# Designing a minibinder against a PTS EIIA domain

A histidine on a β-strand, accompanied by a second histidine and surrounded by hydrophobic and charged side chains, is the landmark of this site. The target is a PTS EIIA type-1 domain-containing protein from Actinomycetes, and the binder is a helical protein of 68 residues.

Target sequence: MSIAVYAPVSGTVAALTTVPDPVFSAGIVGPGWAVDPFPGGLTVLSPCTGVVKKATPHAYIIVTPEGHNVLVHLGVDTVKLKGQGFLSLVGDGREISAGQPIAVWNTSVAQKAELSICTPVVCMGKMLPTRLSLQAEAKIEAGKPLFTID

Starting binder: MRTKKERKIFYFQILLEEAKKIYPGEEAIPILLGAHEVAIELDEELKGLSEEEIRKKLKEIVKEEKNN

Predicted starting complex, target first:
């Protein structure tokens, strides 16, 4: 049974191999896809229904009822910003629905610090096939289906 | 000599190994992201150490990350 994972931000869909972080681009965190967001003040949406397992300003892990750990990582190396530019709307243990706002993100802070705003969405810790729900390099709106986990 | 790219991968792999020894199943997952971020912050210190010393330091990071 396929599980849908939704885009957390609007932007251009990208393969993980294009993420400018070797841990994501080498696939060792897990399979998935990325979105290169349209820059600005973003409302970041949960990619799935589940429970927040870990929330930091720049990264969110949500566990689905099926046991998938879905990571949304806002930008690359953005931990260096010490939370600047991010406002978390949820914390650890919170039950959330797909498409629910989980963060507000002002991408200009990361961009002025010369950090990538590329946003990987990956299924941590399991080797599962994923299928993109649209064509690569397509534009996607936050909340629309990004890929499925089989 | 490892490049920074290679060191990021090496740290993640070691952290994964150590976290799985300490934490059952999926409890390792939230630890791993934070521990890797700490390892990256310490890259200048770590990159000058032997692999044995690096592994020892990364193991300690995994243990301390649970307390956060």

All structures and binding outcomes here are computational estimates, and none has been measured.

At the start, binder helix 1 lies against target Pro22, Val23, Ile28 and Val29, while helix 2 runs from target Asn69 and Met124 past His58 to Val79 and Lys82. Each round makes substitutions in the template, the best design so far, and is judged against it.

## Round 1: Lys5Ser and Glu37Asp

Lys5Ser in helix 1 and Glu37Asp in helix 2 are together predicted to be harmless, with no clear gain. Ser5 still rests on target Pro22, and Asp37 keeps the hydrogen bond to target His58 and the contact with Val79. The shorter side chains appear to do much the same work, and the template is unchanged.

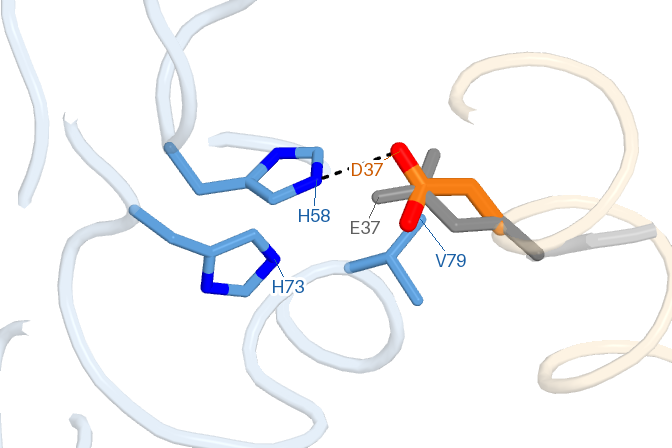
Glu37Asp near target His58, His73 and Val79, with the old side chain gray, the new one orange and target residues blue. Dashes in these pictures mark polar contacts in a single prediction; the discussion ignores those that don't recur across predictions.

## Round 2: Ile29Leu and His36Tyr

With Ile29Leu and His36Tyr, both in helix 2, predicted affinity rises. Leu29 retains contact with target Asn69 and Met124 and also reaches Gly125. Tyr36 lies against target Val23, as histidine does, and adds a hydrogen bond to Asp21, plausibly through its far-reaching hydroxyl. Elsewhere, binder Lys4 gains a salt bridge to target Asp77. Either substitution could be responsible, and both enter the template.

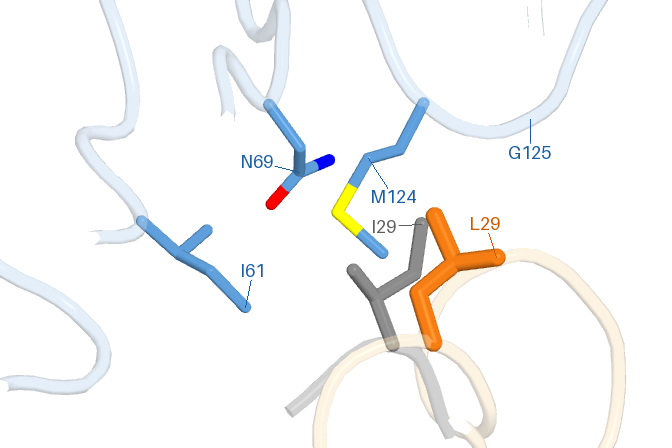
Ile29Leu among target Ile61, Asn69, Met124 and Gly125.

## Round 3: Lys4Asn and Lys8His

Lys4Asn and Lys8His, in helix 1, make predicted binding much weaker. In the template, Lys4 pairs with target Asp77, and Lys8 with both Asp21 and Asp77. Asn4 has no stable partner, and His8 keeps only the contact with target Pro22. Lost charge pairing may contribute, as may a poor fit of the new polar side chains.

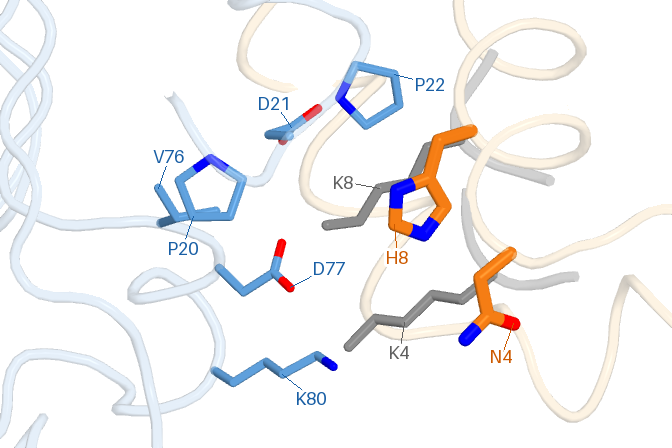
Lys8His and Lys4Asn near target Asp21, Pro22, Asp77 and Lys80.

## Round 4: Glu26Asp and Glu37Leu

Predicted affinity holds about level with Glu26Asp and Glu37Leu in helix 2, so neither is kept. Asp26 loses the salt bridge to target Lys126. Leu37 gives up hydrogen bonds to target His58 and His73 but sits against His73 and Val79, suggesting that nonpolar contact can stand in for polar bonds here.

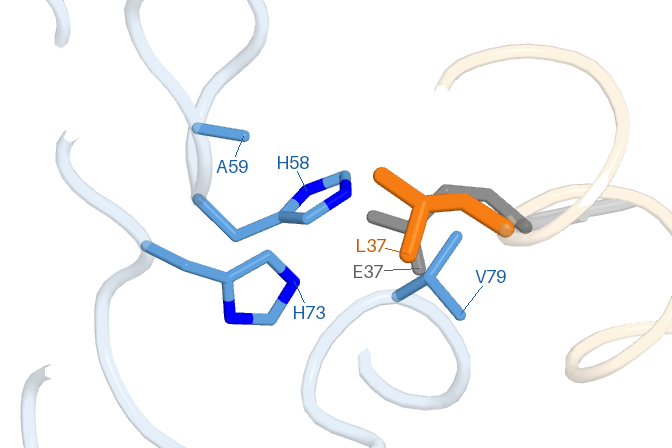
Glu37Leu beside target His58, Ala59, His73 and Val79.

## Round 5: Lys4Asp and Phe12Leu

The helix 1 pair Lys4Asp and Phe12Leu is predicted to be very harmful. The variant cannot be placed reliably on the target, so only the old contacts guide us. Asp4 would bring a negative charge toward target Asp77, and Leu12 would offer less surface than the ring that covers target Val23, Ile28 and Val29. The two effects cannot be separated.

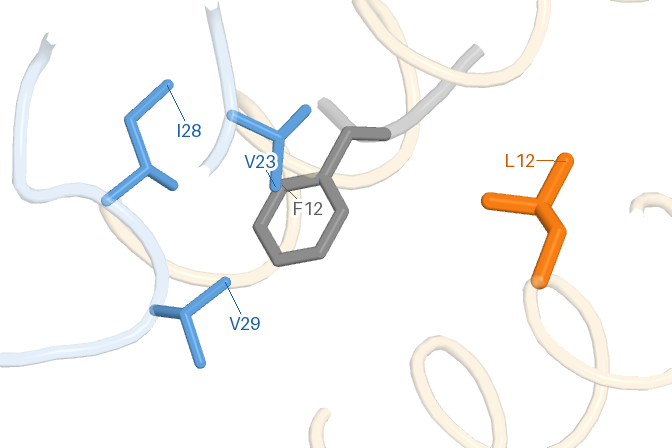
Phe12Leu, laid onto the template's pose, with target Val23, Ile28 and Val29.

## Round 6: Lys4His and Lys8Met

Lys4His with Lys8Met leaves predicted binding about the same, and the template stays. His4 makes no lasting contact, and Met8 touches only target Pro22. The same salt bridges vanish as in round 3, so their loss alone cannot explain that result. Perhaps flexible, unbranched methionine mimics the hydrocarbon stem of lysine better than a histidine ring does.

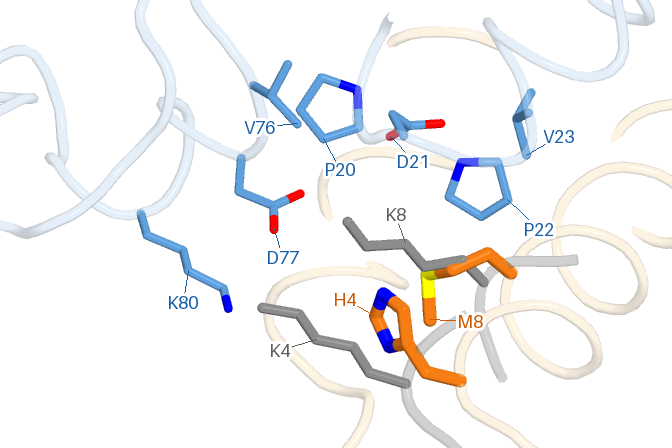
Lys8Met and Lys4His near target Asp21, Pro22, Val23, Asp77 and Lys80.

## Round 7: Lys8Tyr and Glu37Arg

Combining Lys8Tyr with Glu37Arg is expected to reduce affinity sharply. No dependable bound arrangement emerges. Tyrosine would put a bulky ring where lysine bridges target Asp21 and Asp77, and arginine would put a long cation where glutamate bonds to the target histidines. Either could crowd the interface.

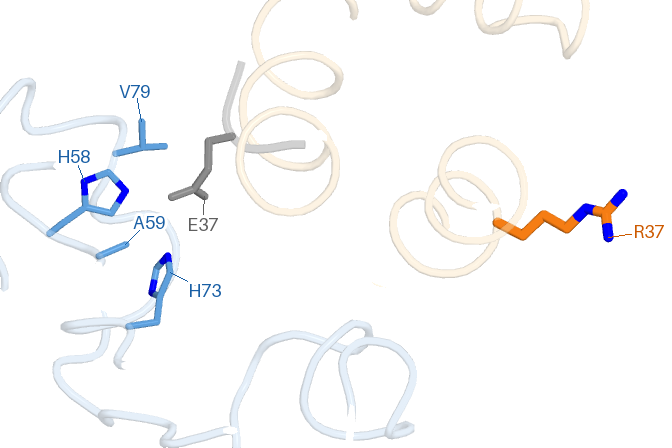
Glu37Arg, superimposed on the template's pose, with target His58, Ala59, His73 and Val79.

## Round 8: Glu37Asp

With Glu37Asp alone, the modelled interaction gets stronger, and Asp37 joins the template. It keeps the hydrogen bond to target His58 and the contact with Val79 but loses the bond to His73. Binder Leu33 now meets target Ala59, while binder Pro30 leaves target Ile61. The shorter acid may let helix 2 settle differently. It brings no gain in round 1, alongside Lys5Ser on the starting sequence, so its benefit seems to depend on context.

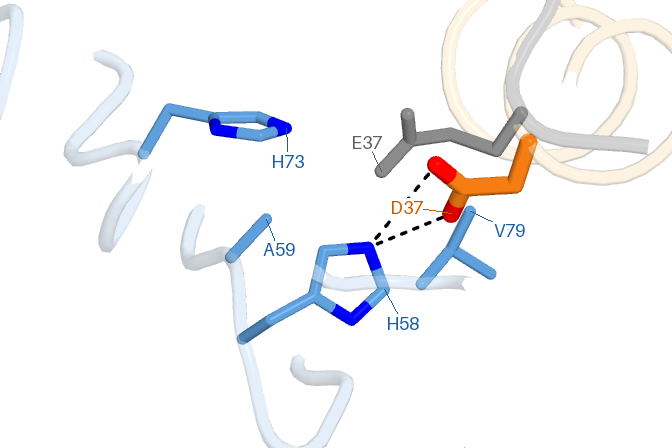
Glu37Asp beside target His58, Ala59, His73 and Val79.

## Round 9: Tyr36Trp and Ile40Glu

Tyr36Trp and Ile40Glu, in helix 2, are predicted to be harmless overall but are not adopted. Trp36 trades the hydrogen bond to target Asp21 for wider contact across Val23, Phe24 and Val29. Glu40 loses isoleucine's packing against target Asp77, Val79 and Lys80 and sets a negative charge near Asp77. A gain at one position may mask a loss at the other.

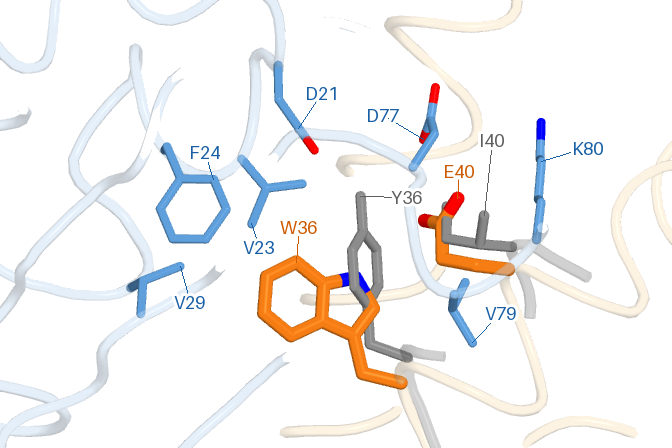
Tyr36Trp and Ile40Glu with target Asp21, Val23, Phe24, Val29, Asp77, Val79 and Lys80.

## Round 10: Lys8Glu and Glu65Ile

Predicted affinity falls steeply with Lys8Glu and Glu65Ile. Glu8 still meets target Pro22, but it faces Asp21 and Asp77 with their own charge. In helix 3, Glu65 only grazes target Lys54, and Ile65 has no regular partner. Repulsion at position 8 is therefore the likelier cause, though it is not tested alone.

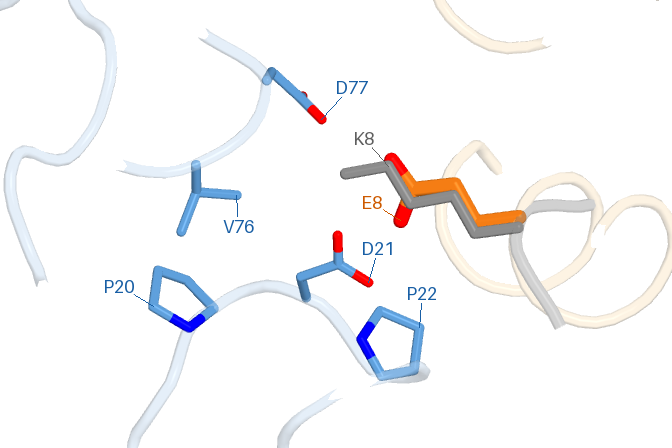
Lys8Glu near target Pro20, Asp21, Pro22, Val76 and Asp77.

## Round 11: Gly34Asp and Tyr36His

After Gly34Asp and Tyr36His in helix 2, the modelled interaction gets much weaker. Asp34 forms a salt bridge with target Lys54, which glycine hardly reaches. His36 loses the bond to target Asp21 and most of the contact with Val23. Since Trp36 also lacks that bond, reduced packing is a more plausible cost, though fitting a side chain in place of glycine could carry its own penalty.

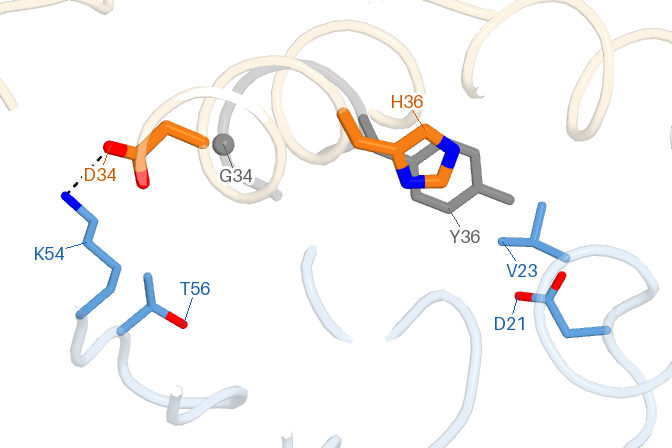
Tyr36His and Gly34Asp with target Asp21, Val23, Lys54 and Thr56.

## Round 12: Asp37Val and Ile40His

Asp37Val together with Ile40His is predicted to be strongly harmful, and the binder's placement becomes uncertain. Valine cannot reproduce the hydrogen bond to target His58, but neither can the leucine tolerated in round 4. Valine's β-branched shape may suit this helical position poorly, or histidine may fail to replace isoleucine against target Asp77, Val79 and Lys80.

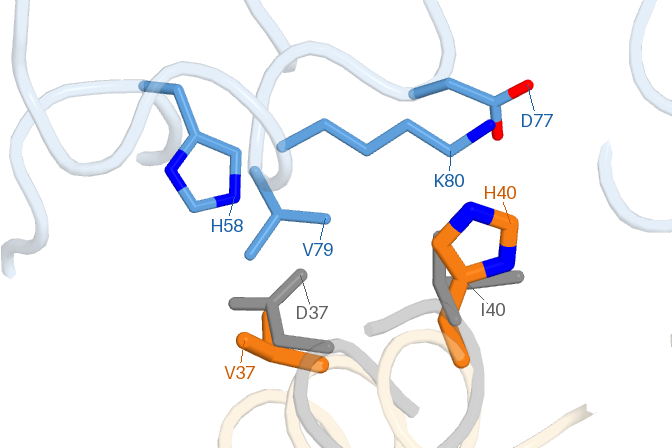
Ile40His and Asp37Val near target His58, Asp77, Val79 and Lys80.

## Round 13: Lys5Ser and Glu26Asp

Lys5Ser and Glu26Asp are together expected to enhance affinity, and both pass into the template. Ser5 preserves the contact with target Pro22. Asp26 gives up the salt bridge to target Lys126, keeps the hydrogen bond to Asn69 and now also nestles against that residue. A closer fit there may help, but each substitution has already appeared in a neutral pair, and neither can take sole credit.

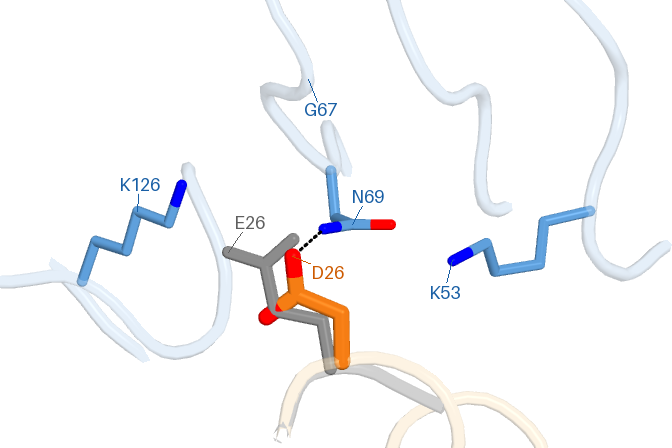
Glu26Asp among target Lys53, Gly67, Asn69 and Lys126.

## Round 14: Glu27Asp and Glu41Ile

Glu27Asp and Glu41Ile, toward opposite ends of helix 2, scarcely move predicted affinity. Asp27 gains a salt bridge to target Lys53, where glutamate has no stable contact. Ile41 stays against target Val79 but loses the bridge to Lys82. The changes may cancel, and the template stands.

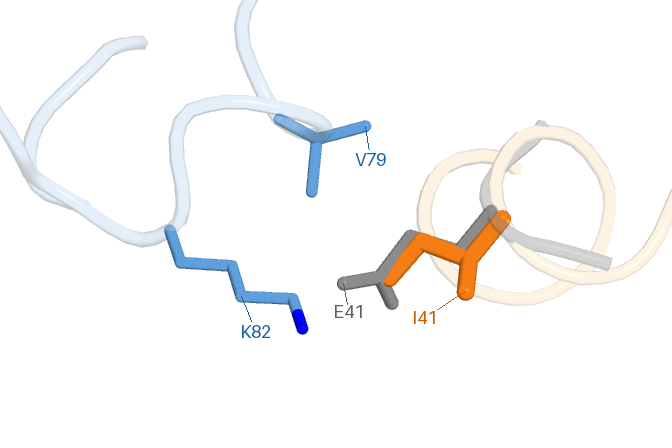
Glu41Ile beside target Val79 and Lys82.

## Round 15: Lys8Asp and Asp37Glu

Predicted binding is far weaker with Lys8Asp and Asp37Glu. Asp8 loses lysine's salt bridges and places an acid near target Asp21. Glu37 regains the bond to target His73, while binder Leu33 loses contact with target Ala59 and Ile61. Repulsion and the reversal of round 8 probably both contribute.

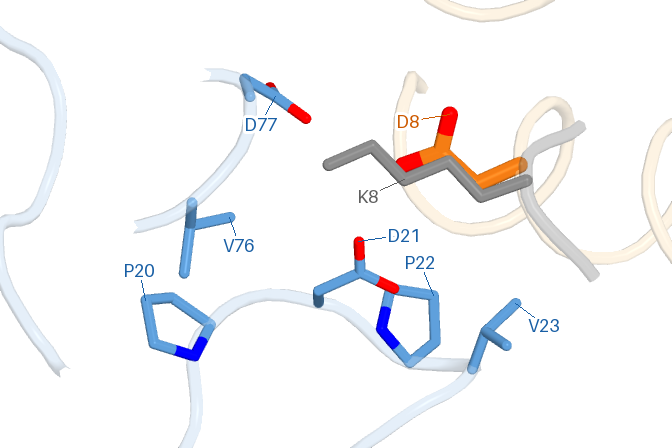
Lys8Asp near target Asp21, Pro22, Val23 and Asp77.

## Round 16: Lys8Leu and Leu33Lys

Lys8Leu and Leu33Lys are expected to reduce affinity greatly, and no trustworthy complex is obtained. In the template, Leu33 of helix 2 covers target Ala59, Ile61 and Leu71, so lysine would probably bury a charge on a nonpolar surface. Leu8, for its part, cannot pair with the target aspartates.

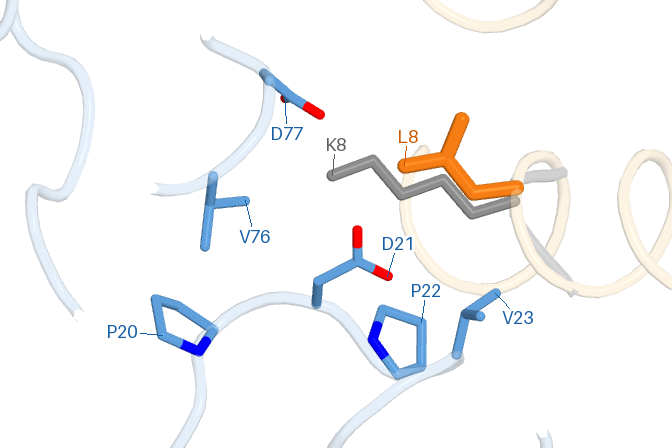
Lys8Leu, overlaid on the template's pose, with target Asp21, Pro22, Val23 and Asp77.

## Round 17: Ser5Ala and Leu29Ile

With Ser5Ala and Leu29Ile, predicted affinity falls. Ala5 still touches target Pro22, and Ile29 keeps target Asn69 and Met124 while adding Ile61. Binder Asp26 gains a backbone hydrogen bond to target Lys53 but no longer packs against Asn69. These contacts do not clearly explain the decline.

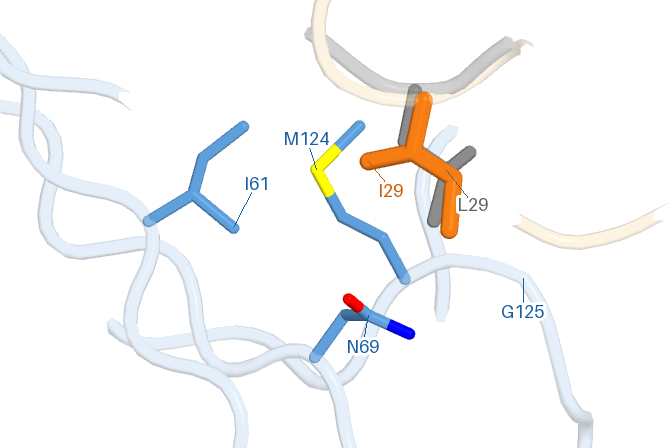
Leu29Ile among target Ile61, Asn69, Met124 and Gly125.

## Round 18: Lys20Asp

Lys20Asp, in helix 1, is predicted to be harmless and is not carried forward. Lys20 has no persistent contact, and Asp20 merely brushes target Lys126. Reversing a charge apparently matters little at this edge of the interface.

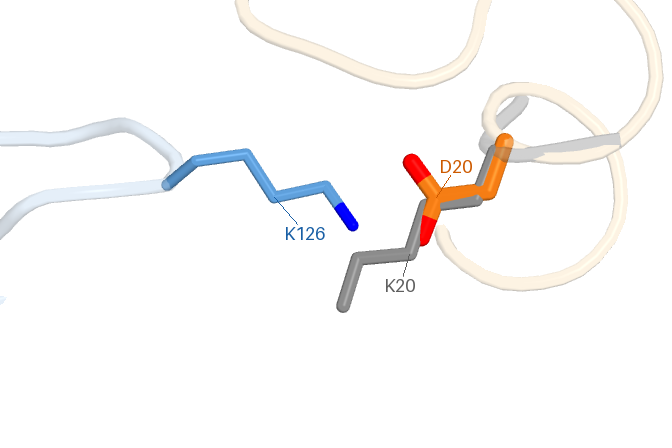
Lys20Asp near target Lys126.

## Round 19: Lys8Val and Pro30Glu

The modelled interaction gets far weaker with Lys8Val and Pro30Glu. Val8 meets target Pro22 and Val23 but forms no salt bridges. In helix 2, Pro30 rests against target Lys53 and Lys54, whereas Glu30 keeps only Lys54 and approaches the like-charged target Asp92. Either substitution could account for the loss.

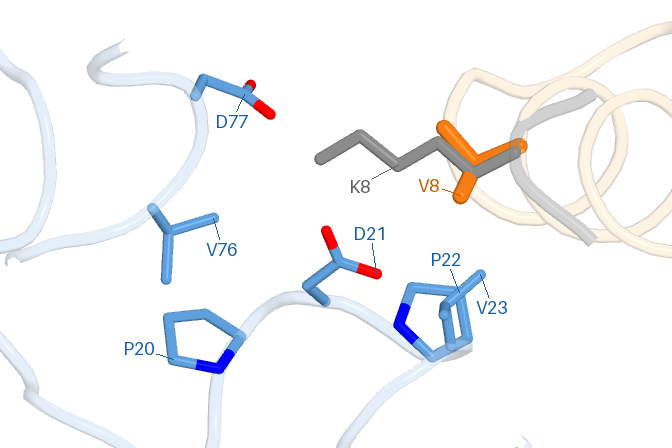
Lys8Val near target Asp21, Pro22, Val23 and Asp77.

## The final design

The best design is the template from round 13, carrying Lys5Ser, Glu26Asp, Ile29Leu, His36Tyr and Glu37Asp. Its predicted binding is much stronger than that of the starting binder, and its interface is modelled with confidence.

Final binder: MRTKSERKIFYFQILLEEAKKIYPGDEALPILLGAYDVAIELDEELKGLSEEEIRKKLKEIVKEEKNN

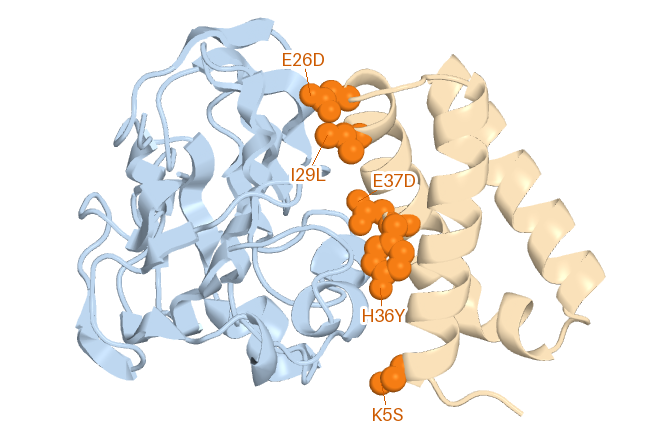
The final complex, with the target pale blue, the binder pale orange and side chains that differ from the start as orange spheres.

## What this target wants from a binder

On helix 1, the predictions favor hydrophobic Ile9 and Phe12 over the patch formed by target Pro22, Val23, Ile28 and Val29, with Ser5 beside Pro22 and Lys4 and Lys8 facing the target aspartates. Methionine at position 8, paired with His4, is tolerated. Every other replacement of Lys8 fares much worse, although always alongside a second substitution.

On helix 2, they favor aliphatic side chains: Leu29 against target Met124, Leu33 over target Ala59, Ile61 and Leu71, and Ile40 against target Val79. Position 36 suits a large aromatic ring near target Val23. Short acids suit position 26, by target Asn69, and position 37, by target His58, where aspartate gives the only gain traced to a single substitution. Binder Pro30 and Glu41 complete the surface against target lysines.

The predictions argue against acids at binder position 8. With less certainty, because the substitutions come in pairs, they also discourage a smaller side chain at 12, a charge at 30 or 33, histidine at 36, and arginine or valine at 37. An added salt bridge or hydrogen bond does not by itself ensure stronger predicted binding, so each should be weighed together with the packing around it.